# Designing a nanobody against a Psychrobacter DUF2007 protein

The target is a DUF2007 domain-containing protein from Psychrobacter.

Target sequence: MTDQVDNWHKLARYDTNIQGELHANLLRNNDITVSLQPLSAMPGMNSGIVLWVQDTDLVHAKRILDSIDKDAASLPETDDDNGGTL

Starting nanobody, numbered sequentially rather than by an antibody scheme: QVQLQESGGGLVQAGGSLRLSCTTSGFFENIRATSWFRQAPGEEREFVGAIRWHNGSTYYADSVKGRFTISRDNAKNTFYLQMNSLKTEDTAVYYCAATVLYLINIDLEAFYDYWGQGTQVTVSS

Modelled complex:
Amino acid sequence: MTDQVDNWHKLARYDTNIQGELHANLLRNNDITVSLQPLSAMPGMNSGIVLWVQDTDLVHAKRILDSIDKDAASLPETDDDNGGTL
Amino acid sequence: QVQLQESGGGLVQAGGSLRLSCTTSGFFENIRATSWFRQAPGEEREFVGAIRWHNGSTYYADSVKGRFTISRDNAKNTFYLQMNSLKTEDTAVYYCAATVLYLINIDLEAFYDYWGQGTQVTVSS
Repeated sequence: MTDQVDNWHKLARYDTNIQGELHANLLRNNDITVSLQPLSAMPGMNSGIVLWVQDTDLVHAKRILDSIDKDAASLPETDDDNGGTL
Repeated sequence: QVQLQESGGGLVQAGGSLRLSCTTSGFFENIRATSWFRQAPGEEREFVGAIRWHNGSTYYADSVKGRFTISRDNAKNTFYLQMNSLKTEDTAVYYCAATVLYLINIDLEAFYDYWGQGTQVTVSS
């Protein structure tokens, strides 16, 4: 499967529909057209859901999703002791 | 497209340390997250840890938290797994994996599309 179909591009994959809908609504609130593609119709199967955006919105949509993760980057105590000076 | 190669595996005594490397090549500028998984003989592959490339956030399985550290060298297209205080239960083939998609469920192996060949880590008592 390709990451693109016509003018649509895969952006994200989620375990549950609720996760996908939360991010789809965030993008829609930023004037981005989205589509959600469930990967299974089988009851009890949790194969996930793929979020697609249009190619022209891809860069903007990535920035929005990356901004959600800023709060998750709160492990600054890794303090990796500047090993990169070597 | 995206190719991954692990290195650094080997034999180490319990309580010791080992550092694994995973080098990315191909179209690696599209990578959004990389992870380590491991598989002991006869067992399912299990999540070890992951790092998001855009902000450096790290995630770990409970069984390795506090002992293992994931890091990334942006300049070398390489990410690492530093394993300290190794136990015999850590004996497994370790795999690195990558995705070009945003994943909120960063620990689900089925969501990673690119995989290395694996490197053996053996922890002796």

All structures and binding effects here are computed predictions, not measurements.

## The CDR loops along the target's helices and strand

The first variant combines H54G and N55T in CDR2 with I104T in CDR3. In the starting template, His54 lies against target Asp66 and Asp69 and hydrogen-bonds to the latter, Asn55 bonds to the Asp69 backbone, and Ile104 rests on target Tyr14 and Gln19. Together, the edits are expected to enhance affinity, and the variant becomes the template. The binder shifts: Gly54 only grazes Asp66, Thr55 settles against it, Thr104 keeps isoleucine's partners, and binder Arg32 reaches target Lys62. Smaller side chains may allow a better fit, but no single edit can take the credit.

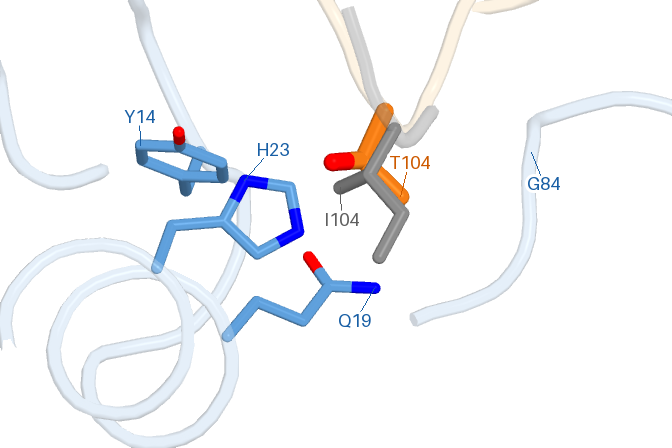
I104T near target Tyr14, Gln19 and His23, with the old side chain gray, the new one orange and target residues blue. Only one of the repeated predictions is pictured each time, with dashes for its possible hydrogen bonds; the description keeps to bonds found in a majority of the models.

Next come R32W, T104Y and N105I. Arg32 in CDR1 touches target Lys62 and forms a salt bridge with Asp66, Thr104 sits on target Tyr14 and Gln19, and Asn105 in CDR3 hydrogen-bonds to the backbone of target Asp15. This variant is predicted to bind worse. In a shifted pose, Trp32 lies on target Lys62 and Leu65, Tyr104 keeps the same neighbors, and Ile105 hardly reaches Asp15. The lost polar contacts are a possible cause, since an isoleucine side chain cannot hydrogen-bond.

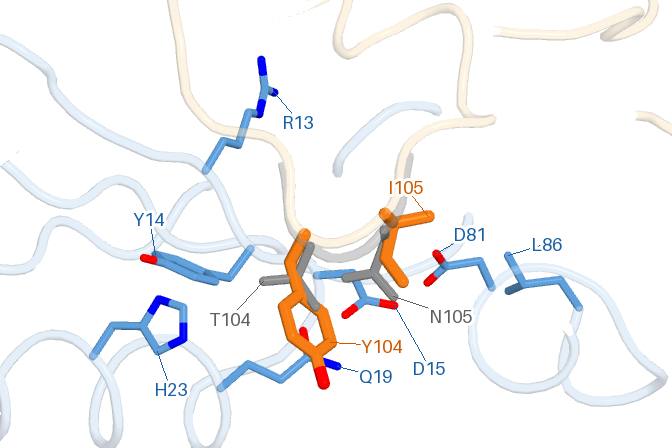
T104Y and N105I near target Tyr14, Asp15 and Gln19.

T104Y is now paired with L101F. In CDR3, Leu101 lies along target strand residues Lys10, Leu11 and Ala12, while Thr104 meets target Tyr14 and Gln19. By the model, the pair makes binding far less likely. The binder cannot be placed reliably, so there are no new contacts to interpret. One or both rings may be too bulky for this part of the interface.

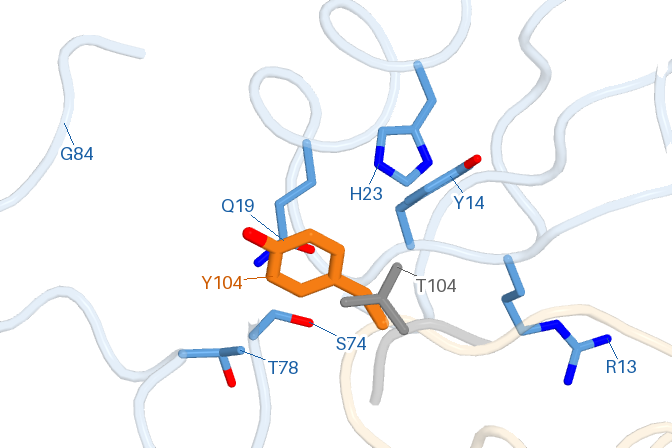
T104Y near target Arg13, Tyr14, Gln19 and His23.

V100L lengthens a CDR3 residue that only brushes target Asp3. The edit is expected to enhance affinity and joins the template. Leu100 makes no lasting contact with the target, so contacts do not explain the gain. Leucine may help support the loop's shape.

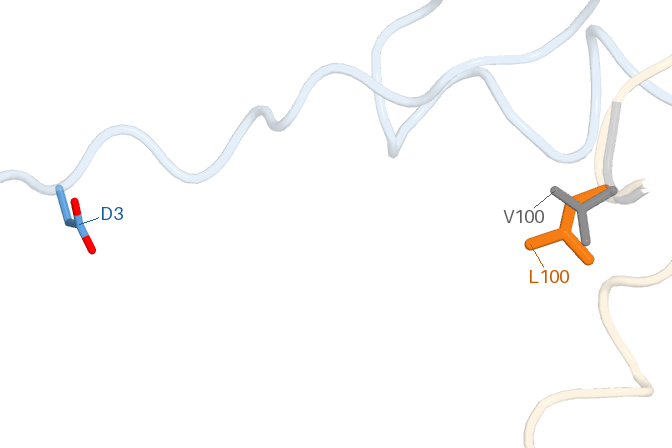
V100L near target Asp3.

## Around target Tyr14, Asp66 and Asp69

R32N, G54H and F111Y alter all three loops. Arg32 engages target Lys62 and Asp66, Gly54 grazes Asp66, and Phe111 in CDR3 covers target Arg13, Tyr14 and Asp15. Predicted binding is far worse. No dependable pose emerges, and this variant cannot separate the effects of a lost charge, a restored histidine and an added hydroxyl.

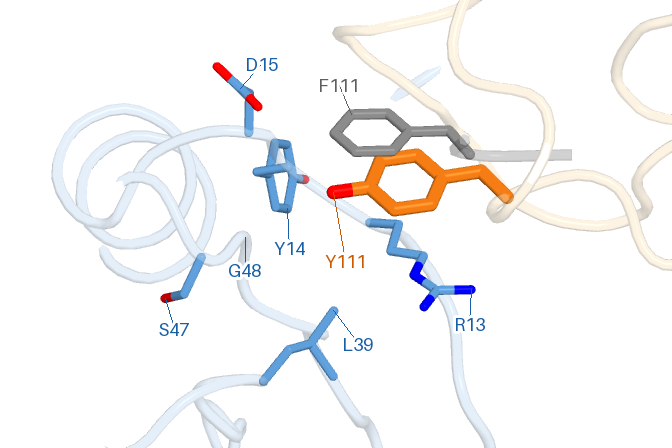
F111Y near target Arg13, Tyr14, Asp15 and Ser47.

R52N changes the CDR2 arginine that lies against target Asp69 and forms a salt bridge with it. This single edit is expected to reduce affinity sharply. Asn52 still hydrogen-bonds to Asp69, which suggests that a short, neutral amide cannot replace arginine's charge and reach beside this carboxylate.

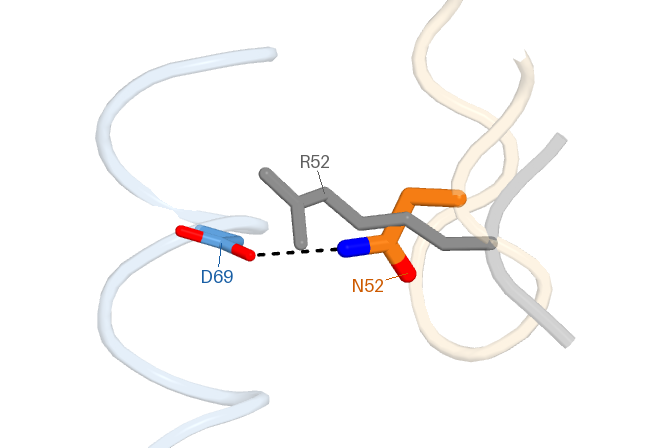
R52N beside target Asp69.

F111S puts serine in place of the ring covering target Arg13, Tyr14 and Asp15. The variant is far less likely to bind, by the model, and finds no well-defined pose. Phenylalanine probably supplies a broad nonpolar surface that a small polar side chain cannot.

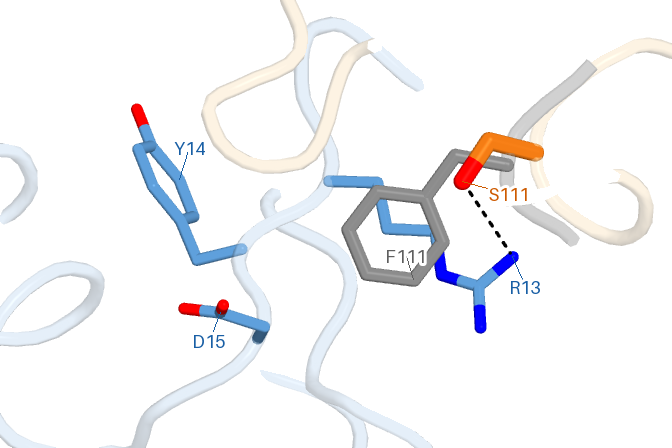
F111S near target Arg13, Tyr14 and Asp15.

The next variant carries R32D and S57N. Arg32 touches target Lys62 and pairs with Asp66, while Ser57 in CDR2 scarcely meets target Ala73. It is predicted to bind better, and both edits enter the template. The binder repositions so that its Asn57, Thr55 and Tyr59 all hydrogen-bond to target Asp69, with Tyr59 also bonding to the backbone of target Lys70. Binder Tyr102 gives up its bond to Asp69 and its contact with target Tyr14. Asp32 now sits near the like-charged Asp66, so the new CDR2 network plausibly outweighs a local repulsion. Neither edit is tested alone.

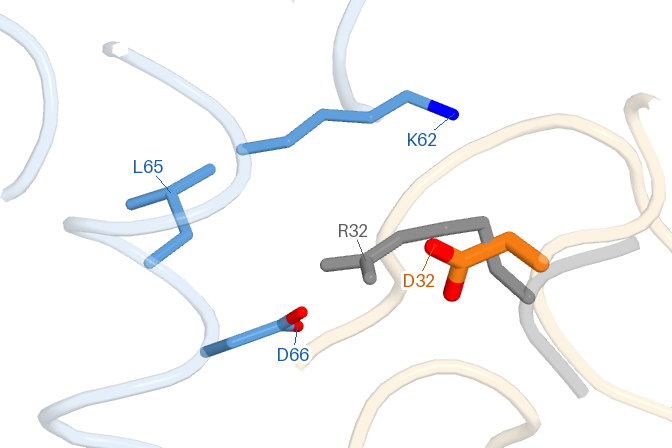
R32D near target Lys62, Leu65 and Asp66.

## CDR3 and the target strand

F111T places threonine where phenylalanine spans target Arg13 to Asp15. A large reduction in affinity is expected. As with serine, the binder has no reliable placement, so threonine's extra methyl group seems a poor substitute for the ring.

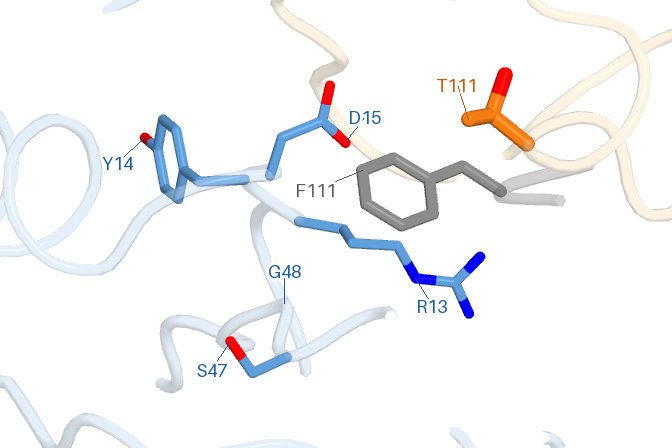
F111T near target Arg13, Tyr14, Asp15 and Ser47.

E29S, L101E and L108I come together. Glu29 in CDR1 has no stable target partner, Leu101 lines target Lys10 to Ala12, and Leu108 in CDR3 touches target Asp15. The variant is predicted to bind far worse. Ser29 stays out of contact, Ile108 still touches Asp15, and binder Tyr102 regains its bond to target Asp69. Glu101 gains a salt bridge with target Arg13, but leaves Leu11 and approaches the target's negative Asp3. Putting a charge in leucine's place may cost more than the salt bridge returns.

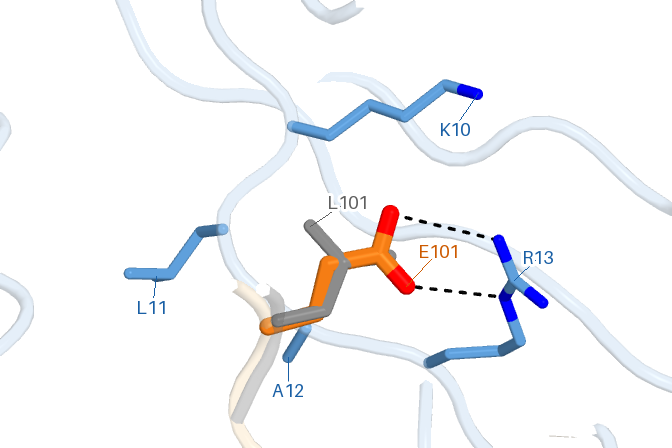
L101E along target Lys10, Leu11, Ala12 and Arg13.

Y59R, Y102W and A110Y follow. Tyr59 hydrogen-bonds to target Asp69 and the Lys70 backbone, and Ala110 in CDR3 grazes target Arg13. Tyr102 pairs its backbone with those of target Leu11 and Arg13, as in a β-sheet, and rests on target Ala12 and Leu65. By the model, binding becomes less likely. Trp102 keeps the pairing and adds contacts with target His23, Asp66 and Asp69. Arg59 bridges to target Asp71, and Tyr110 engages target Arg13 and Met45. However, binder positions 55 and 59 no longer bond to Asp69, and binder Leu101 and Leu108 lose their hold on target Leu11 and Asp15, respectively. The new contacts apparently fail to repay these losses.

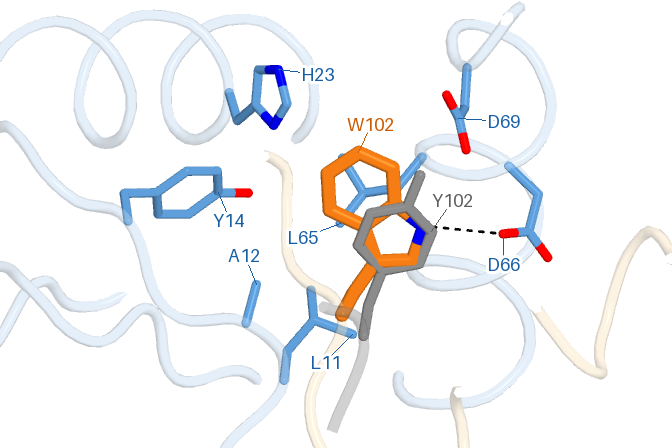
Y102W among target Leu11, Ala12, His23, Leu65, Asp66 and Asp69.

Y102N and N105I replace the tyrosine resting on target Ala12 and Leu65 and the asparagine bonded to the backbone of target Asp15. They are expected to reduce affinity greatly, and the pose becomes uncertain. Backbone pairing needs no particular side chain in principle, so the likely losses are the ring's packing, the amide's hydrogen bond, or both.

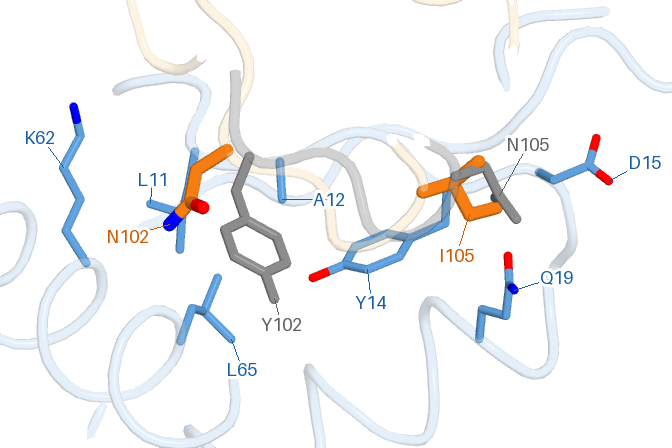
Y102N and N105I, laid onto the template's pose, near target Leu11, Ala12, Asp15 and Leu65.

## The rim of the interface

I106F changes a CDR3 residue with no persistent target contact. The variant is predicted to bind better and becomes the template. Phe106 also stays clear of the target. Elsewhere, binder Thr55 now presses on target Asp69, binder Thr104 meets target Gln19, and binder Tyr102 hydrogen-bonds to the backbone of target Leu65. The benefit looks indirect, perhaps arising from loop conformation.

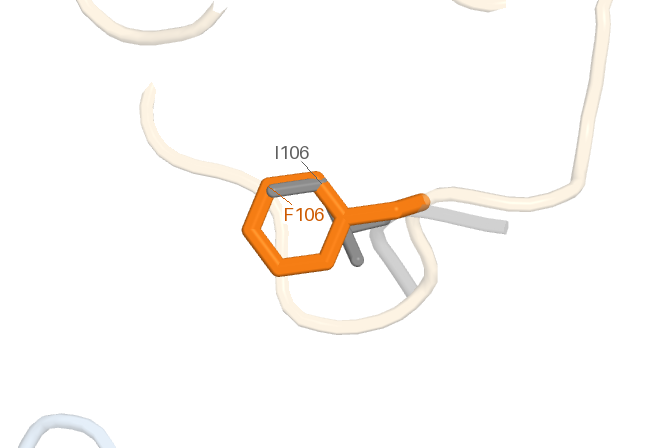
I106F, with no target residue near enough to draw.

W53A, L103I and A110E are tried together. Trp53 in CDR2 has no regular target partner, Leu103 in CDR3 lies against target Arg13, and Ala110 brushes the same arginine. Predicted affinity is about unchanged, and the template stays. The pose moves, leaving Ile103 in only light contact with Arg13, while Glu110 makes a backbone hydrogen bond to it. These effects may be small or may cancel.

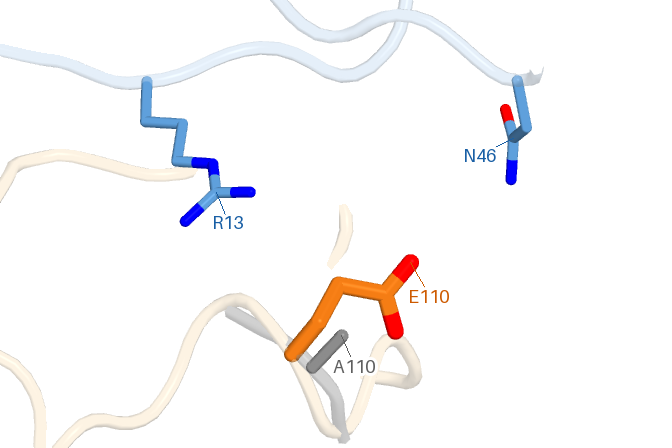
A110E near target Arg13 and Asn46, with the old binder laid onto the new pose.

A110E is then made alone, replacing the alanine that skims target Arg13. By the model, binding is about as likely as before, and the edit is not kept. Glu110 hydrogen-bonds to target Asn46, while binder Thr104 loses target Gln19. A hydrogen bond at the rim may add little because water competes for both partners.

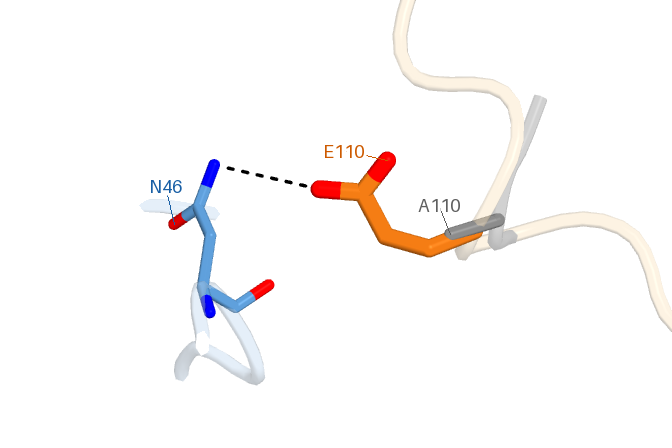
A110E beside target Asn46.

## The target's Leu65–Asp69 and Arg13–Asp15 segments

Another variant combines G54D, Y102R and F111I. Gly54 grazes target Asp66, Tyr102 links the target strand to Leu65, and Phe111 covers target Arg13 to Asp15. It is predicted to bind far worse, with no trustworthy pose. Removing both aromatic rings is a plausible cause, and an aspartate near Asp66 could add repulsion.

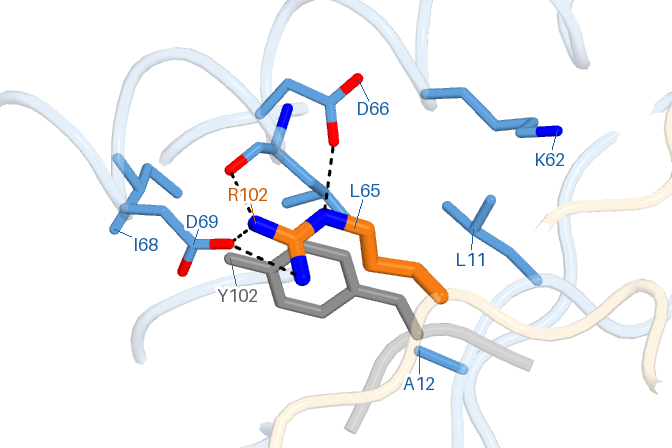
Y102R among target Leu11, Ala12, Leu65, Asp66 and Asp69.

R52N returns alongside L103I. Arg52 forms its salt bridge with target Asp69, and Leu103 rests on target Arg13. The pair is expected to reduce affinity. Ile103 only skims Arg13, and Asn52 has no stable contact. Binder Thr55, Asn57 and Tyr59 all lose their hydrogen bonds to Asp69, although binder Tyr102 regains its own. Given the earlier result for R52N alone, losing arginine is the likelier cause, perhaps because it holds Asp69 in place for its neighbors.

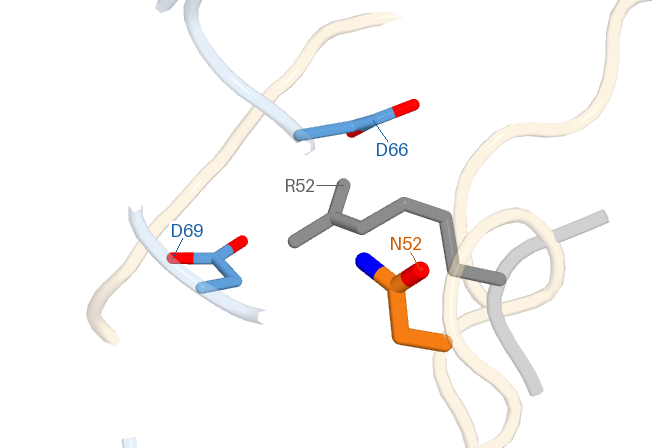
R52N near target Asp66 and Asp69.

L108I moves the branch point of a side chain touching target Asp15. Expected affinity stays about level, and the template is retained. Ile108 keeps the contact, though binder Asn105 loses its hydrogen bond to Asp15. This tolerance suggests that the earlier large loss with E29S, L101E and L108I comes from one of the other edits, most plausibly L101E.

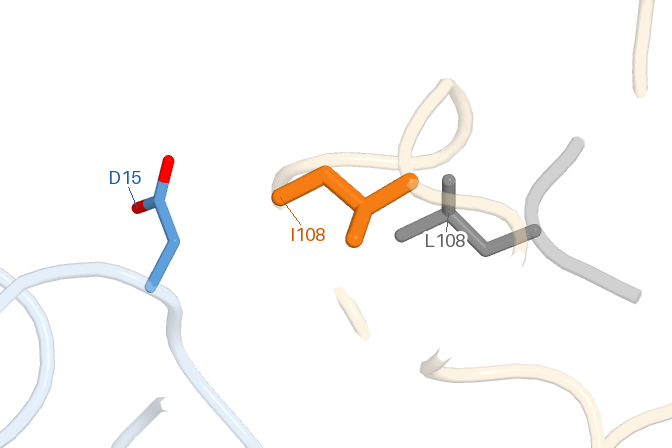
L108I beside target Asp15.

## The interface as a whole

The best design is the template that follows I106F. It carries R32D, H54G, N55T, S57N, V100L, I104T and I106F, has a confidently modeled interface, and is predicted to bind far better than the starting nanobody.

Final sequence: QVQLQESGGGLVQAGGSLRLSCTTSGFFENIDATSWFRQAPGEEREFVGAIRWGTGNTYYADSVKGRFTISRDNAKNTFYLQMNSLKTEDTAVYYCAATLLYLTNFDLEAFYDYWGQGTQVTVSS

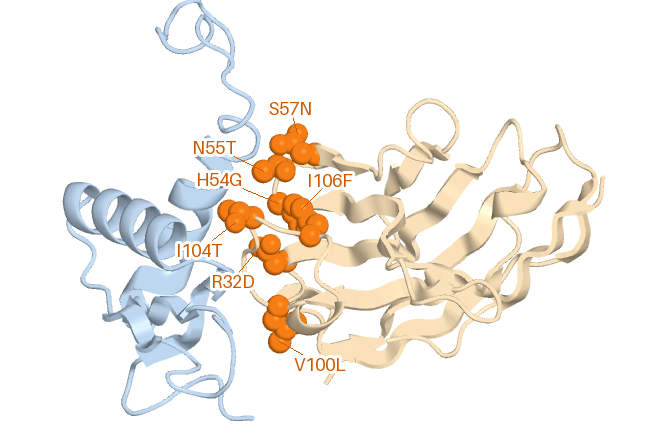
The final complex, with the target pale blue, the binder pale orange and side chains that differ from the start as orange spheres.

The predictions favor a CDR3 that pairs its backbone with the target strand at Leu11 and Arg13 and surrounds that pairing with nonpolar surface. On the binder, this means leucine at 101, tyrosine at 102 and phenylalanine at 111, with Asn105 bonding to target Asp15. The evidence is firmest for Phe111, since the others are changed only in combinations.

In CDR2, they favor arginine at 52 against target Asp69, backed by hydrogen-bond donors at 55, 57 and 59. Small residues at binder positions 54 and 104 accompany better predicted binding, and the larger hydrophobic Leu100 and Phe106 help without steady contact. Binder positions 108 and 110 tolerate isoleucine and glutamate, respectively, while Asp32 is not shown to help by itself.

The predictions argue against small polar residues at binder position 111 and asparagine at 52. More tentatively, they disfavor a charge at 101, loss of the ring at 102, tyrosine at 104, isoleucine at 105, and new contacts gained at the expense of the network around target Asp69.